Researcher: The target is a DUF5615 family PIN-like protein from Truepera sp., with this sequence: MKFLTDEHIPPALLRGLLRERPKLDIAEVRKAGLVGKPDPLILERAAAEGRILITRDVSTMPDYAYARVKAGLPMPGVFIWRRKASIGEVLASLLLITAVSQEEEWDQQVIYVPLD

The starting binder is a nanobody: QVQLQESGGGLVQAGGSLRLSCAASGRTFDKWLLGWFRQAPGKEREFVAAIGVSPDRINYADSVKGRFTISRDNAKNTVYLQMNSLKPEDTAVYYCAAIVEDDDGRYYMYWGQGTQVTVSS

Here is the predicted structure of the unmutated complex.
């Protein structure tokens, strides 16, 4: 399972995921030269690399992700960090998801984490 | 509404075994991702084991691999954690967790109340 994280995702989340899932392939927007790029370009990069996007952008990213789905464009999935959610809550959701789901189960979906 | 209820915790000597159960009420298990987490005093909650919808989708934390076995019985809406060769470092409150897809396509995560496991040396 491959991820792309935006620059607002705290490093502690990545460390927590990699501690339990050391083989997870996680790219960071910061390291990929995407800081400050518009949401459509971030989604296009995630799709081109087959990555599920993890983001704190609750405001505009969902609409751009749904627009890609409606247009028939690739969208491997988007996980949106809910406002005011703790790292521990988000991490528990992602650890359970990554333990037993396949990448294809999240294709074309926008999922809010922690799950309600 | 879904409720998760753990049972089977207790006090056991090192090298012993316990079997935890987590029963669900409200809805059937058939599309659920199920797992166990644990939390020792003064530590963060940590992942233990998970089982997916497909029978071959099972994952364990390295610290329990080979000693613990997760299983599910969809007819009884129950997930189990068989814990063998228990060590004092396994002492924790154990929590059942579930991820459920609702009819509207949304995902929800549910937690049990926890069951105490204490392993004495």
């Amino acid at each position: 399972m491959k991820f792309l994280t935006d620059e607002h995702i705290p490093p502690a989340l990545l460390r927590g995921l990699l501690r339990e899932r050391p083989k997870l392939d996680i790219a960071e927007v910061r390291k990929a030269g995407l800081v400050g790029k518009p949401d459509p370009l971030i989604l296009e990069r995630a799709a081109a690399e087959g990555r599920i996007l993890i983001t704190r952008d609750v405001s505009t990213m969902p609409d751009y992700a749904y627009a890609r789905v409606k247009a028939g464009l690739p969208m491997p999935g988007v996980f949106i960090w809910r406002r005011k959610a703790s790292i521990g809550e988000v991490l528990a959701s992602l650890l359970l998801i990554t333990a037993v789901s396949q990448e294809e189960e999240w294709d074309q979906q926008v999922i809010y984490v922690p799950l309600d | 509404q879904v409720q998760l209820q753990e049972s089977g915790g207790g006090l056991v000597q090192a090298g012993g075994s316990l079997r935890l159960s987590c029963a669900a009420s409200g809805r059937t298990f058939d599309k659920w991702l199920l797992g166990w987490f644990r939390q020792a005093p003064g530590k963060e909650r940590e992942f233990v084991a998970a089982i997916g919808v497909s029978p071959d989708r099972i994952n364990y934390a390295d610290s329990v691999k080979g000693r613990f076995t997760i299983s599910r019985d969809n007819a009884k809406n129950t997930v189990y954690l068989q814990m063998n060769s228990l060590k004092p470092e396994d002492t924790a409150v154990y929590y059942c967790a579930a991820i459920v897809e609702d009819d509207d396509g949304r995902y929800y995560m549910y937690w049990g109340q926890g069951t105490q496991v204490t392993v004495s040396s």

Where do they meet?

Modeller: At a largely hydrophobic helical surface running from target A92 to V100, plus nearby target residues including W106, I111, L115 and D116. Numbering is sequential along each chain, without an antibody scheme. Every structure and outcome here comes from computation rather than measurement.

Researcher: In the binder's CDR3, M109 rests against target A92, S93, L96 and L115, with a backbone hydrogen bond to D116. Can M109->Q be regarded as beneficial?

Modeller: No, it is predicted to be detrimental. Glutamine hydrogen-bonds to target S93 and shifts the backbone bond to L115, but loses A92 and L96. This patch probably prefers a nonpolar side chain.

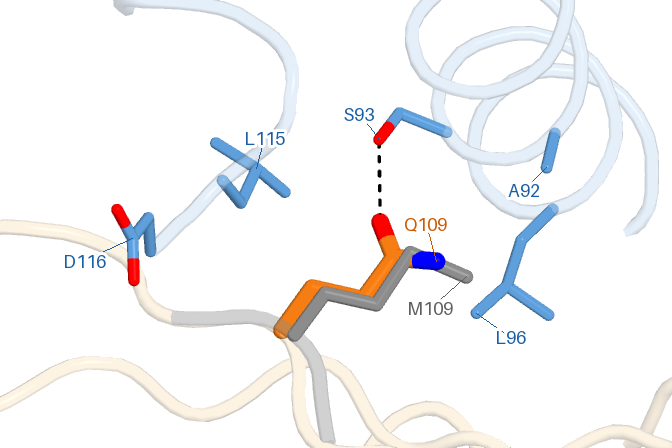
M109->Q beside target A92, S93, L96, L115 and D116, with the old side chain gray, the new one orange and target residues blue. Only one of the repeated predictions is pictured each time, with dashes for its possible hydrogen bonds; some don't hold up in repeat predictions, and the text doesn't count them.

Researcher: CDR3's Y108 lies against target D116. Would Y108->H make the nanobody bind any differently?

Modeller: Yes, more strongly, by prediction. Histidine keeps that contact and hydrogen-bonds to both the side chain and backbone of D116, which likely explains the gain. This design becomes the incumbent, the base for further mutations.

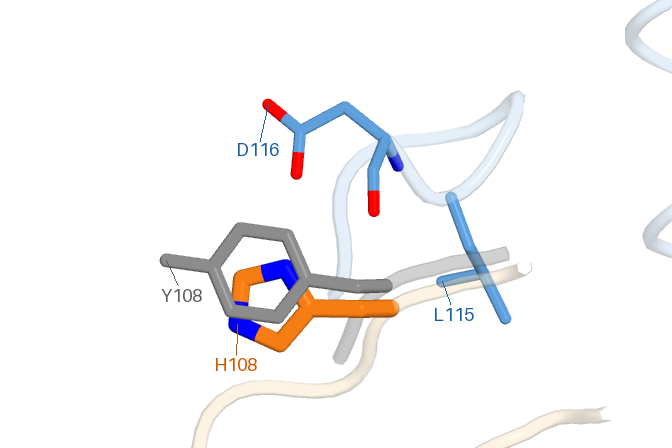
Y108->H beside target L115 and D116.

Researcher: CDR1's L33 contacts target V100, CDR2's I51 grazes it, and CDR3's G105 grazes target Q109. Do L33->V, I51->S and G105->D together reduce affinity?

Modeller: Yes, predicted affinity falls sharply. Valine touches target L96 and V100, serine still grazes V100, and aspartate has no stable partner. These contacts don't explain the loss.

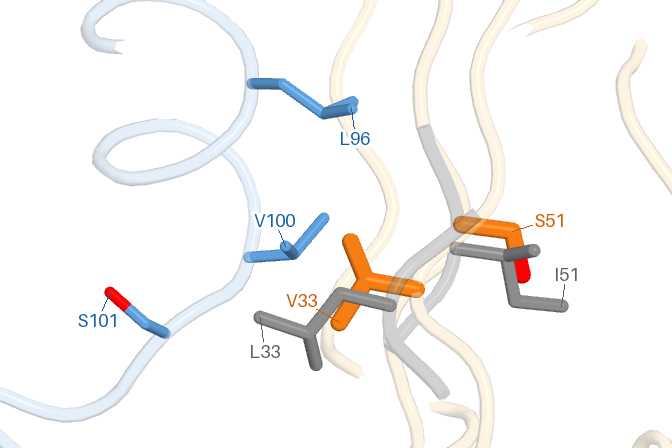
L33->V and I51->S near target L96, V100 and S101.

Researcher: CDR2's R57 contacts target V100 and Q102, hydrogen-bonds to V100's backbone and forms a salt bridge with E105. CDR3's Y107 sits against target W106, I111 and L115. How would you classify R57->I with Y107->W?

Modeller: As affinity-reducing in the model. Both keep their packing partners, but arginine's polar bonds disappear, and binder H108 loses its packing and its bond to the backbone of target D116. Those losses may matter, though neither mutation can be blamed alone.

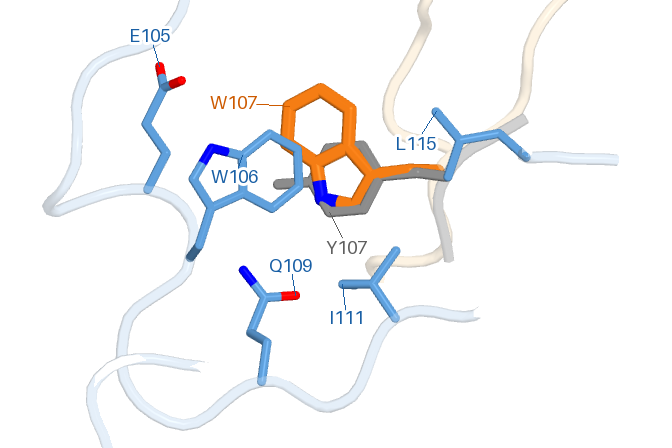
Y107->W among target W106, Q109, I111 and L115.

Researcher: CDR2's I58 and CDR3's D104 lack stable target contacts. After I58->T and D104->Y, with R57->I again removing arginine's bonds, how well does the nanobody bind?

Modeller: Probably better than the incumbent, the prediction says, so all three carry forward. Binder I57 and A50 lie against target V100, T58 skims it, and Y104 has no stable partner. Nonpolar packing around V100 may help, but no mutation is isolated.

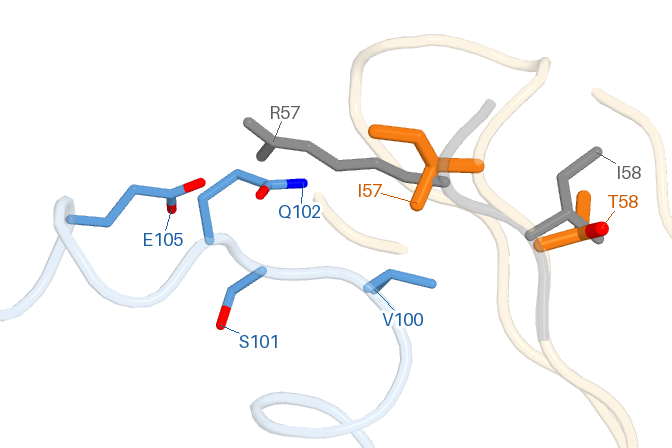
R57->I and I58->T near target V100, Q102 and E105.

Researcher: CDR3's R106 makes no lasting target contact. Is R106->K likely to gain or lose affinity?

Modeller: Likely neither; predicted affinity holds and the incumbent stays. Lysine forms a salt bridge with target D116, perhaps worth little because water competes for both charges.

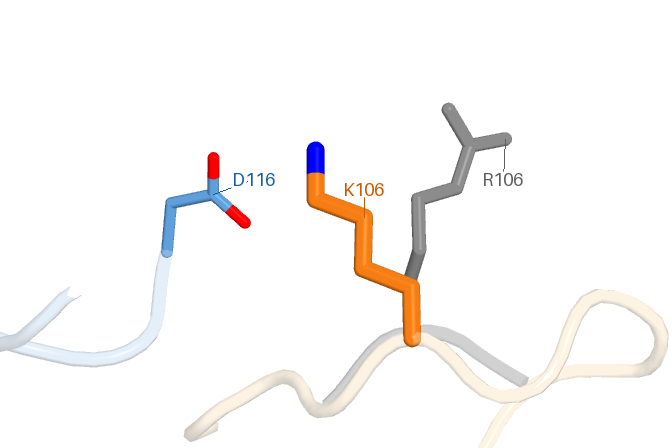
R106->K beside target D116.

Researcher: Is Y107->L beneficial, where the binder's tyrosine meets target W106, I111 and L115?

Modeller: No, it is predicted to be strongly detrimental. Leucine retains W106 and L115 but loses I111, suggesting that it is too small to span the patch.

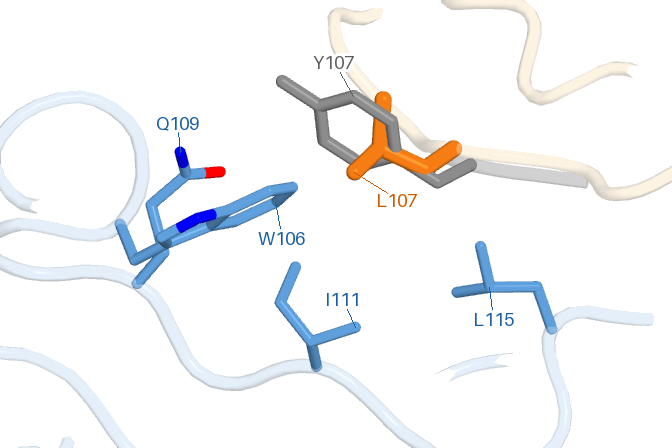
Y107->L among target W106, I111 and L115.

Researcher: CDR1's L34 and G35 brush target L96, and CDR2's N59 contacts target A99. Would L34->Y, G35->H and N59->L change binding?

Modeller: Yes, it is expected to be far weaker, and the nanobody cannot be placed reliably. The larger CDR1 side chains may crowd the interface or disturb the fold.

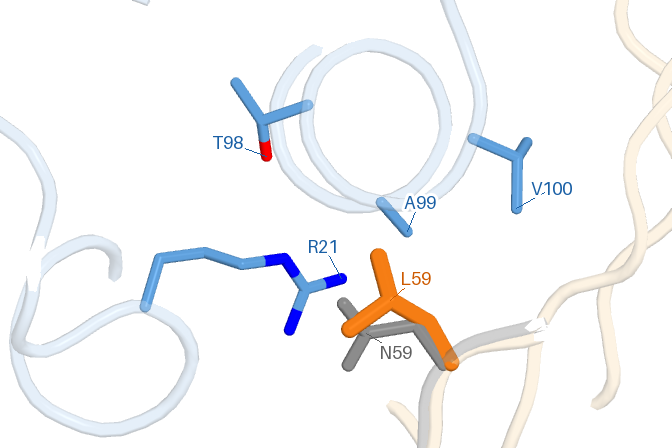
N59->L laid onto the earlier design's pose, near target R21, A99 and V100.

Researcher: CDR2's A50 and I57 touch target V100, while binder Y107 covers target W106, I111 and L115. Do A50->Q, I57->L and Y107->F reduce affinity?

Modeller: Yes, greatly, in the prediction. No trustworthy arrangement emerges. Glutamine might fit poorly against nonpolar V100, but any of the three could be responsible.

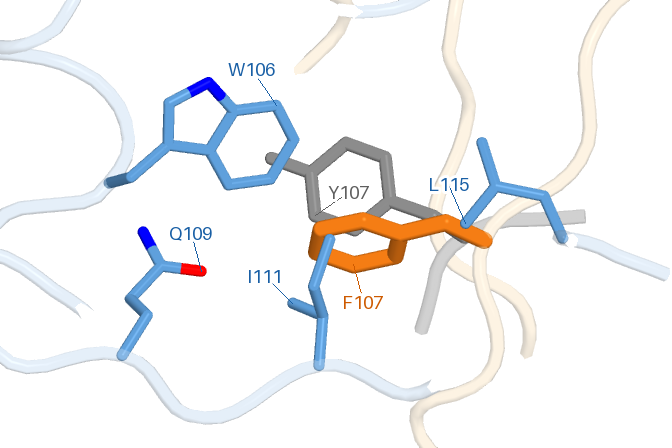
Y107->F with target W106, Q109, I111 and L115.

Researcher: CDR3's I99 nestles against target L96, I97 and L115. Binder A50 meets target V100, and binder H108 bonds to target D116. How would you classify A50->T, I99->F and H108->F together?

Modeller: As strongly affinity-reducing by prediction, with no dependable complex. Phenylalanine cannot make histidine's side-chain hydrogen bonds and may be too bulky at 99, though both explanations are conjecture.

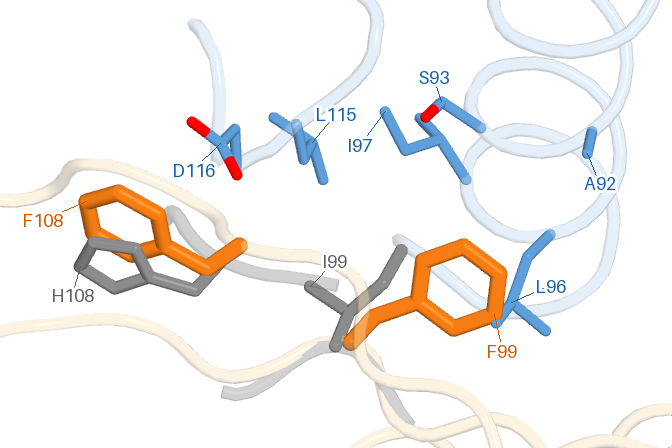
I99->F and H108->F laid onto the earlier design's pose, near target L96, I97, L115 and D116.

Researcher: CDR2's G52 only skims target V100. After G52->Q, how well does the nanobody bind?

Modeller: Probably less well, according to the model. Glutamine contacts target V100 and hydrogen-bonds to E105, and binder N59 gains a bond to target A99's backbone. However, binder M109 loses target A92, so accommodating glutamine may shift the nanobody unfavorably.

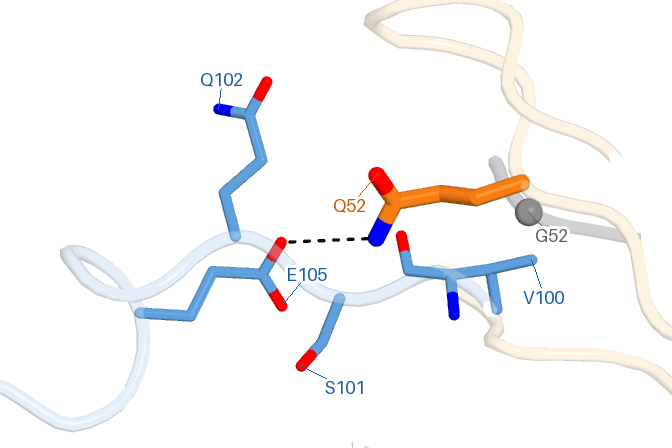
G52->Q near target V100, Q102 and E105.

Researcher: Binder G35 lightly touches target L96, as binder G52 and T58 do target V100. Is a design with G35->A, G52->I and T58->I likely to gain or lose affinity?

Modeller: It is predicted to lose a great deal, and its placement is uncertain. Both glycines acquire side chains, possibly where there is little room.

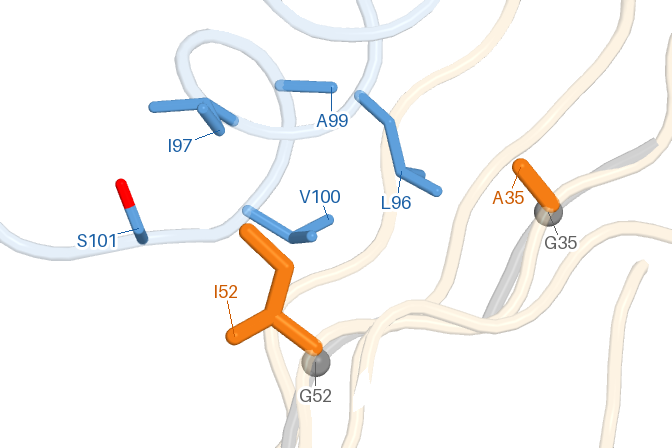
G52->I and G35->A laid onto the earlier design's pose, near target L96 and V100.

Researcher: CDR2's V53 has no stable target contact, and binder Y107 still meets target W106, I111 and L115. Can V53->P with Y107->W be regarded as beneficial?

Modeller: Yes, the pair is predicted to be beneficial and joins the incumbent. Tryptophan keeps those contacts and adds a hydrogen bond to target Q109, absent from the earlier tryptophan design. Proline has no stable contact but might stiffen CDR2. Either could contribute.

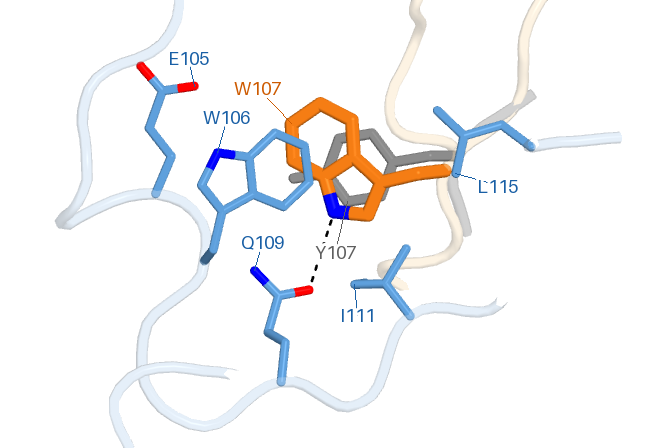
Y107->W beside target W106, Q109, I111 and L115.

Researcher: With binder W107 on that patch, A50 against target V100 and H108 bonded to target D116, would A50->V, W107->F and H108->M alter binding?

Modeller: Yes, modelled binding is much weaker, with no reliable placement. The replacements at 107 and 108 lack side-chain hydrogen-bond donors, which may be part of the cause.

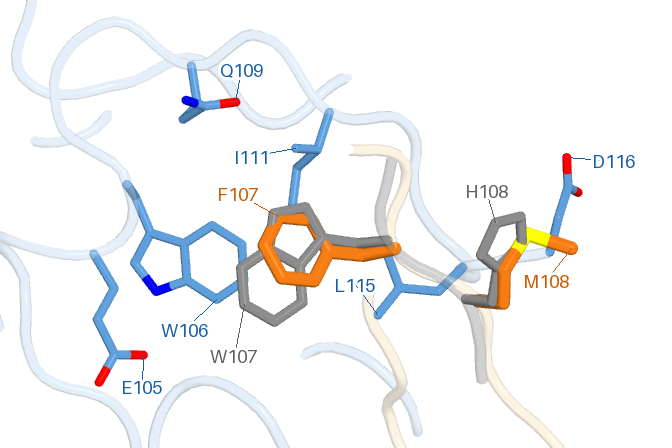
W107->F and H108->M with target W106, Q109, L115 and D116.

Researcher: Do A50->Y and H108->N, at those same contacts with target V100 and D116, reduce affinity?

Modeller: Yes, computed affinity drops steeply, and the complex is unresolved. Asparagine can still donate hydrogen bonds, so tyrosine's bulk is a plausible suspect, though unproven.

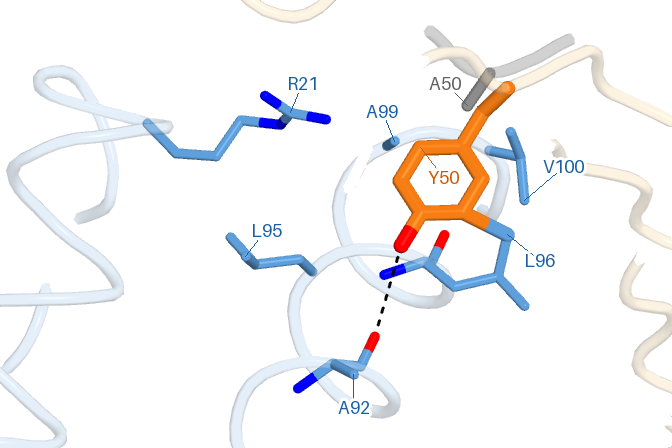
A50->Y with target R21, L96, A99 and V100.

Researcher: Binder L33 leans on target V100, and binder G105 brushes target Q109. How would you classify L33->N with G105->V?

Modeller: As markedly affinity-reducing in the prediction. Both contacts persist, but binder A50 loses target V100 and binder M109 loses target A92. A polar group beside V100, or a less flexible CDR3, could unsettle the packing.

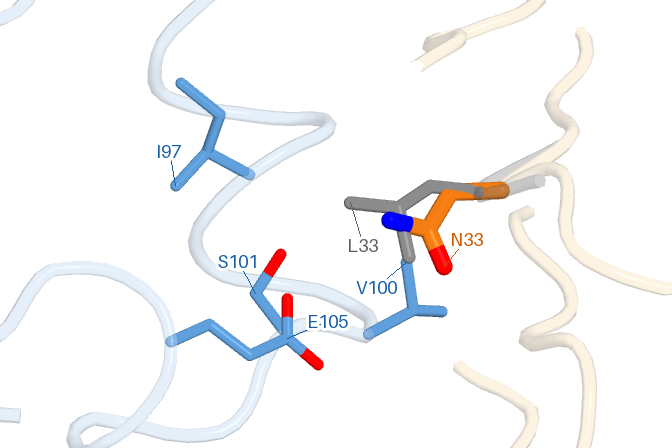
L33->N near target I97, V100 and S101.

Researcher: Binder G52 and T58 both graze target V100. After G52->L and T58->S, how well does the nanobody bind?

Modeller: Probably far less well, by prediction, and no clear binding geometry emerges. Every design enlarging position 52 fares worse, which suggests a need for glycine's size or flexibility.

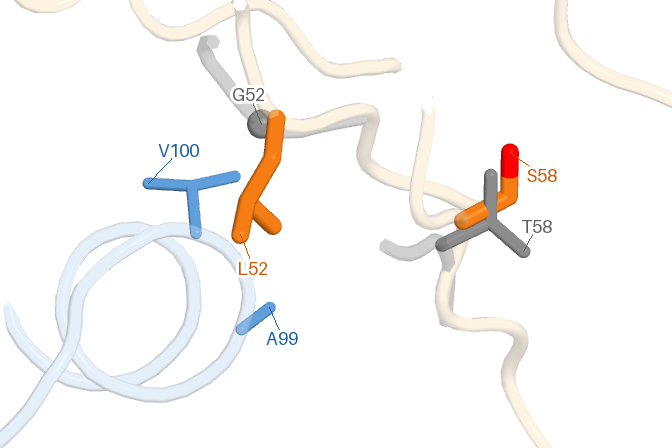
G52->L and T58->S with target A99 and V100.

Researcher: Which design is best overall?

Modeller: The one carrying V53->P, R57->I, I58->T, D104->Y, Y107->W and Y108->H. It has a confidently modelled interface and is predicted to bind far better than the start. Its sequence is: QVQLQESGGGLVQAGGSLRLSCAASGRTFDKWLLGWFRQAPGKEREFVAAIGPSPDITNYADSVKGRFTISRDNAKNTVYLQMNSLKPEDTAVYYCAAIVEDDYGRWHMYWGQGTQVTVSS

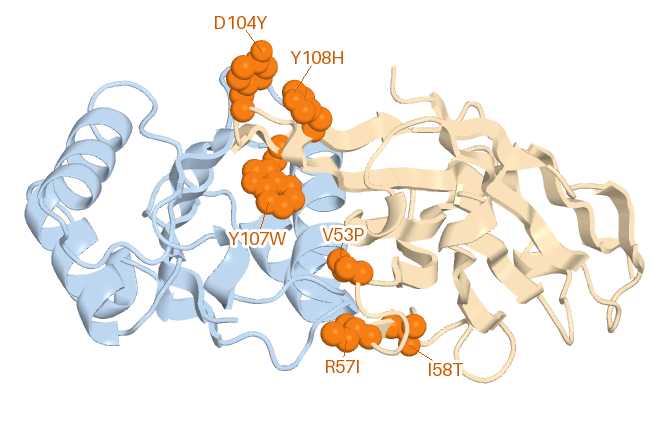
The final complex, with the target pale blue, the binder pale orange and side chains that differ from the start as orange spheres.

Researcher: What does this target want from a binder?

Modeller: The predictions favor a nonpolar core with well-placed hydrogen bonds beside it. Binder L33, A50 and I57 surround target V100, while binder I99 and M109 cover target L96 and L115. The framework aromatics F37, F47 and W111 also contact the target's helical surface, though no mutation tests them.

In CDR3, they favor a large aromatic at 107 spanning target W106, I111 and L115, with tryptophan also able to bond to Q109. Histidine at 108, bonding to target D116, is the only improvement traceable to a single mutation.

They disfavor glutamine at 109, leucine at 107 and replacing G52. Enlarging G35 or A50 and changing L33 or G105 also look risky, although that evidence comes only from combined mutations. An added polar bond is not enough in itself, particularly when it comes at the expense of existing hydrophobic packing.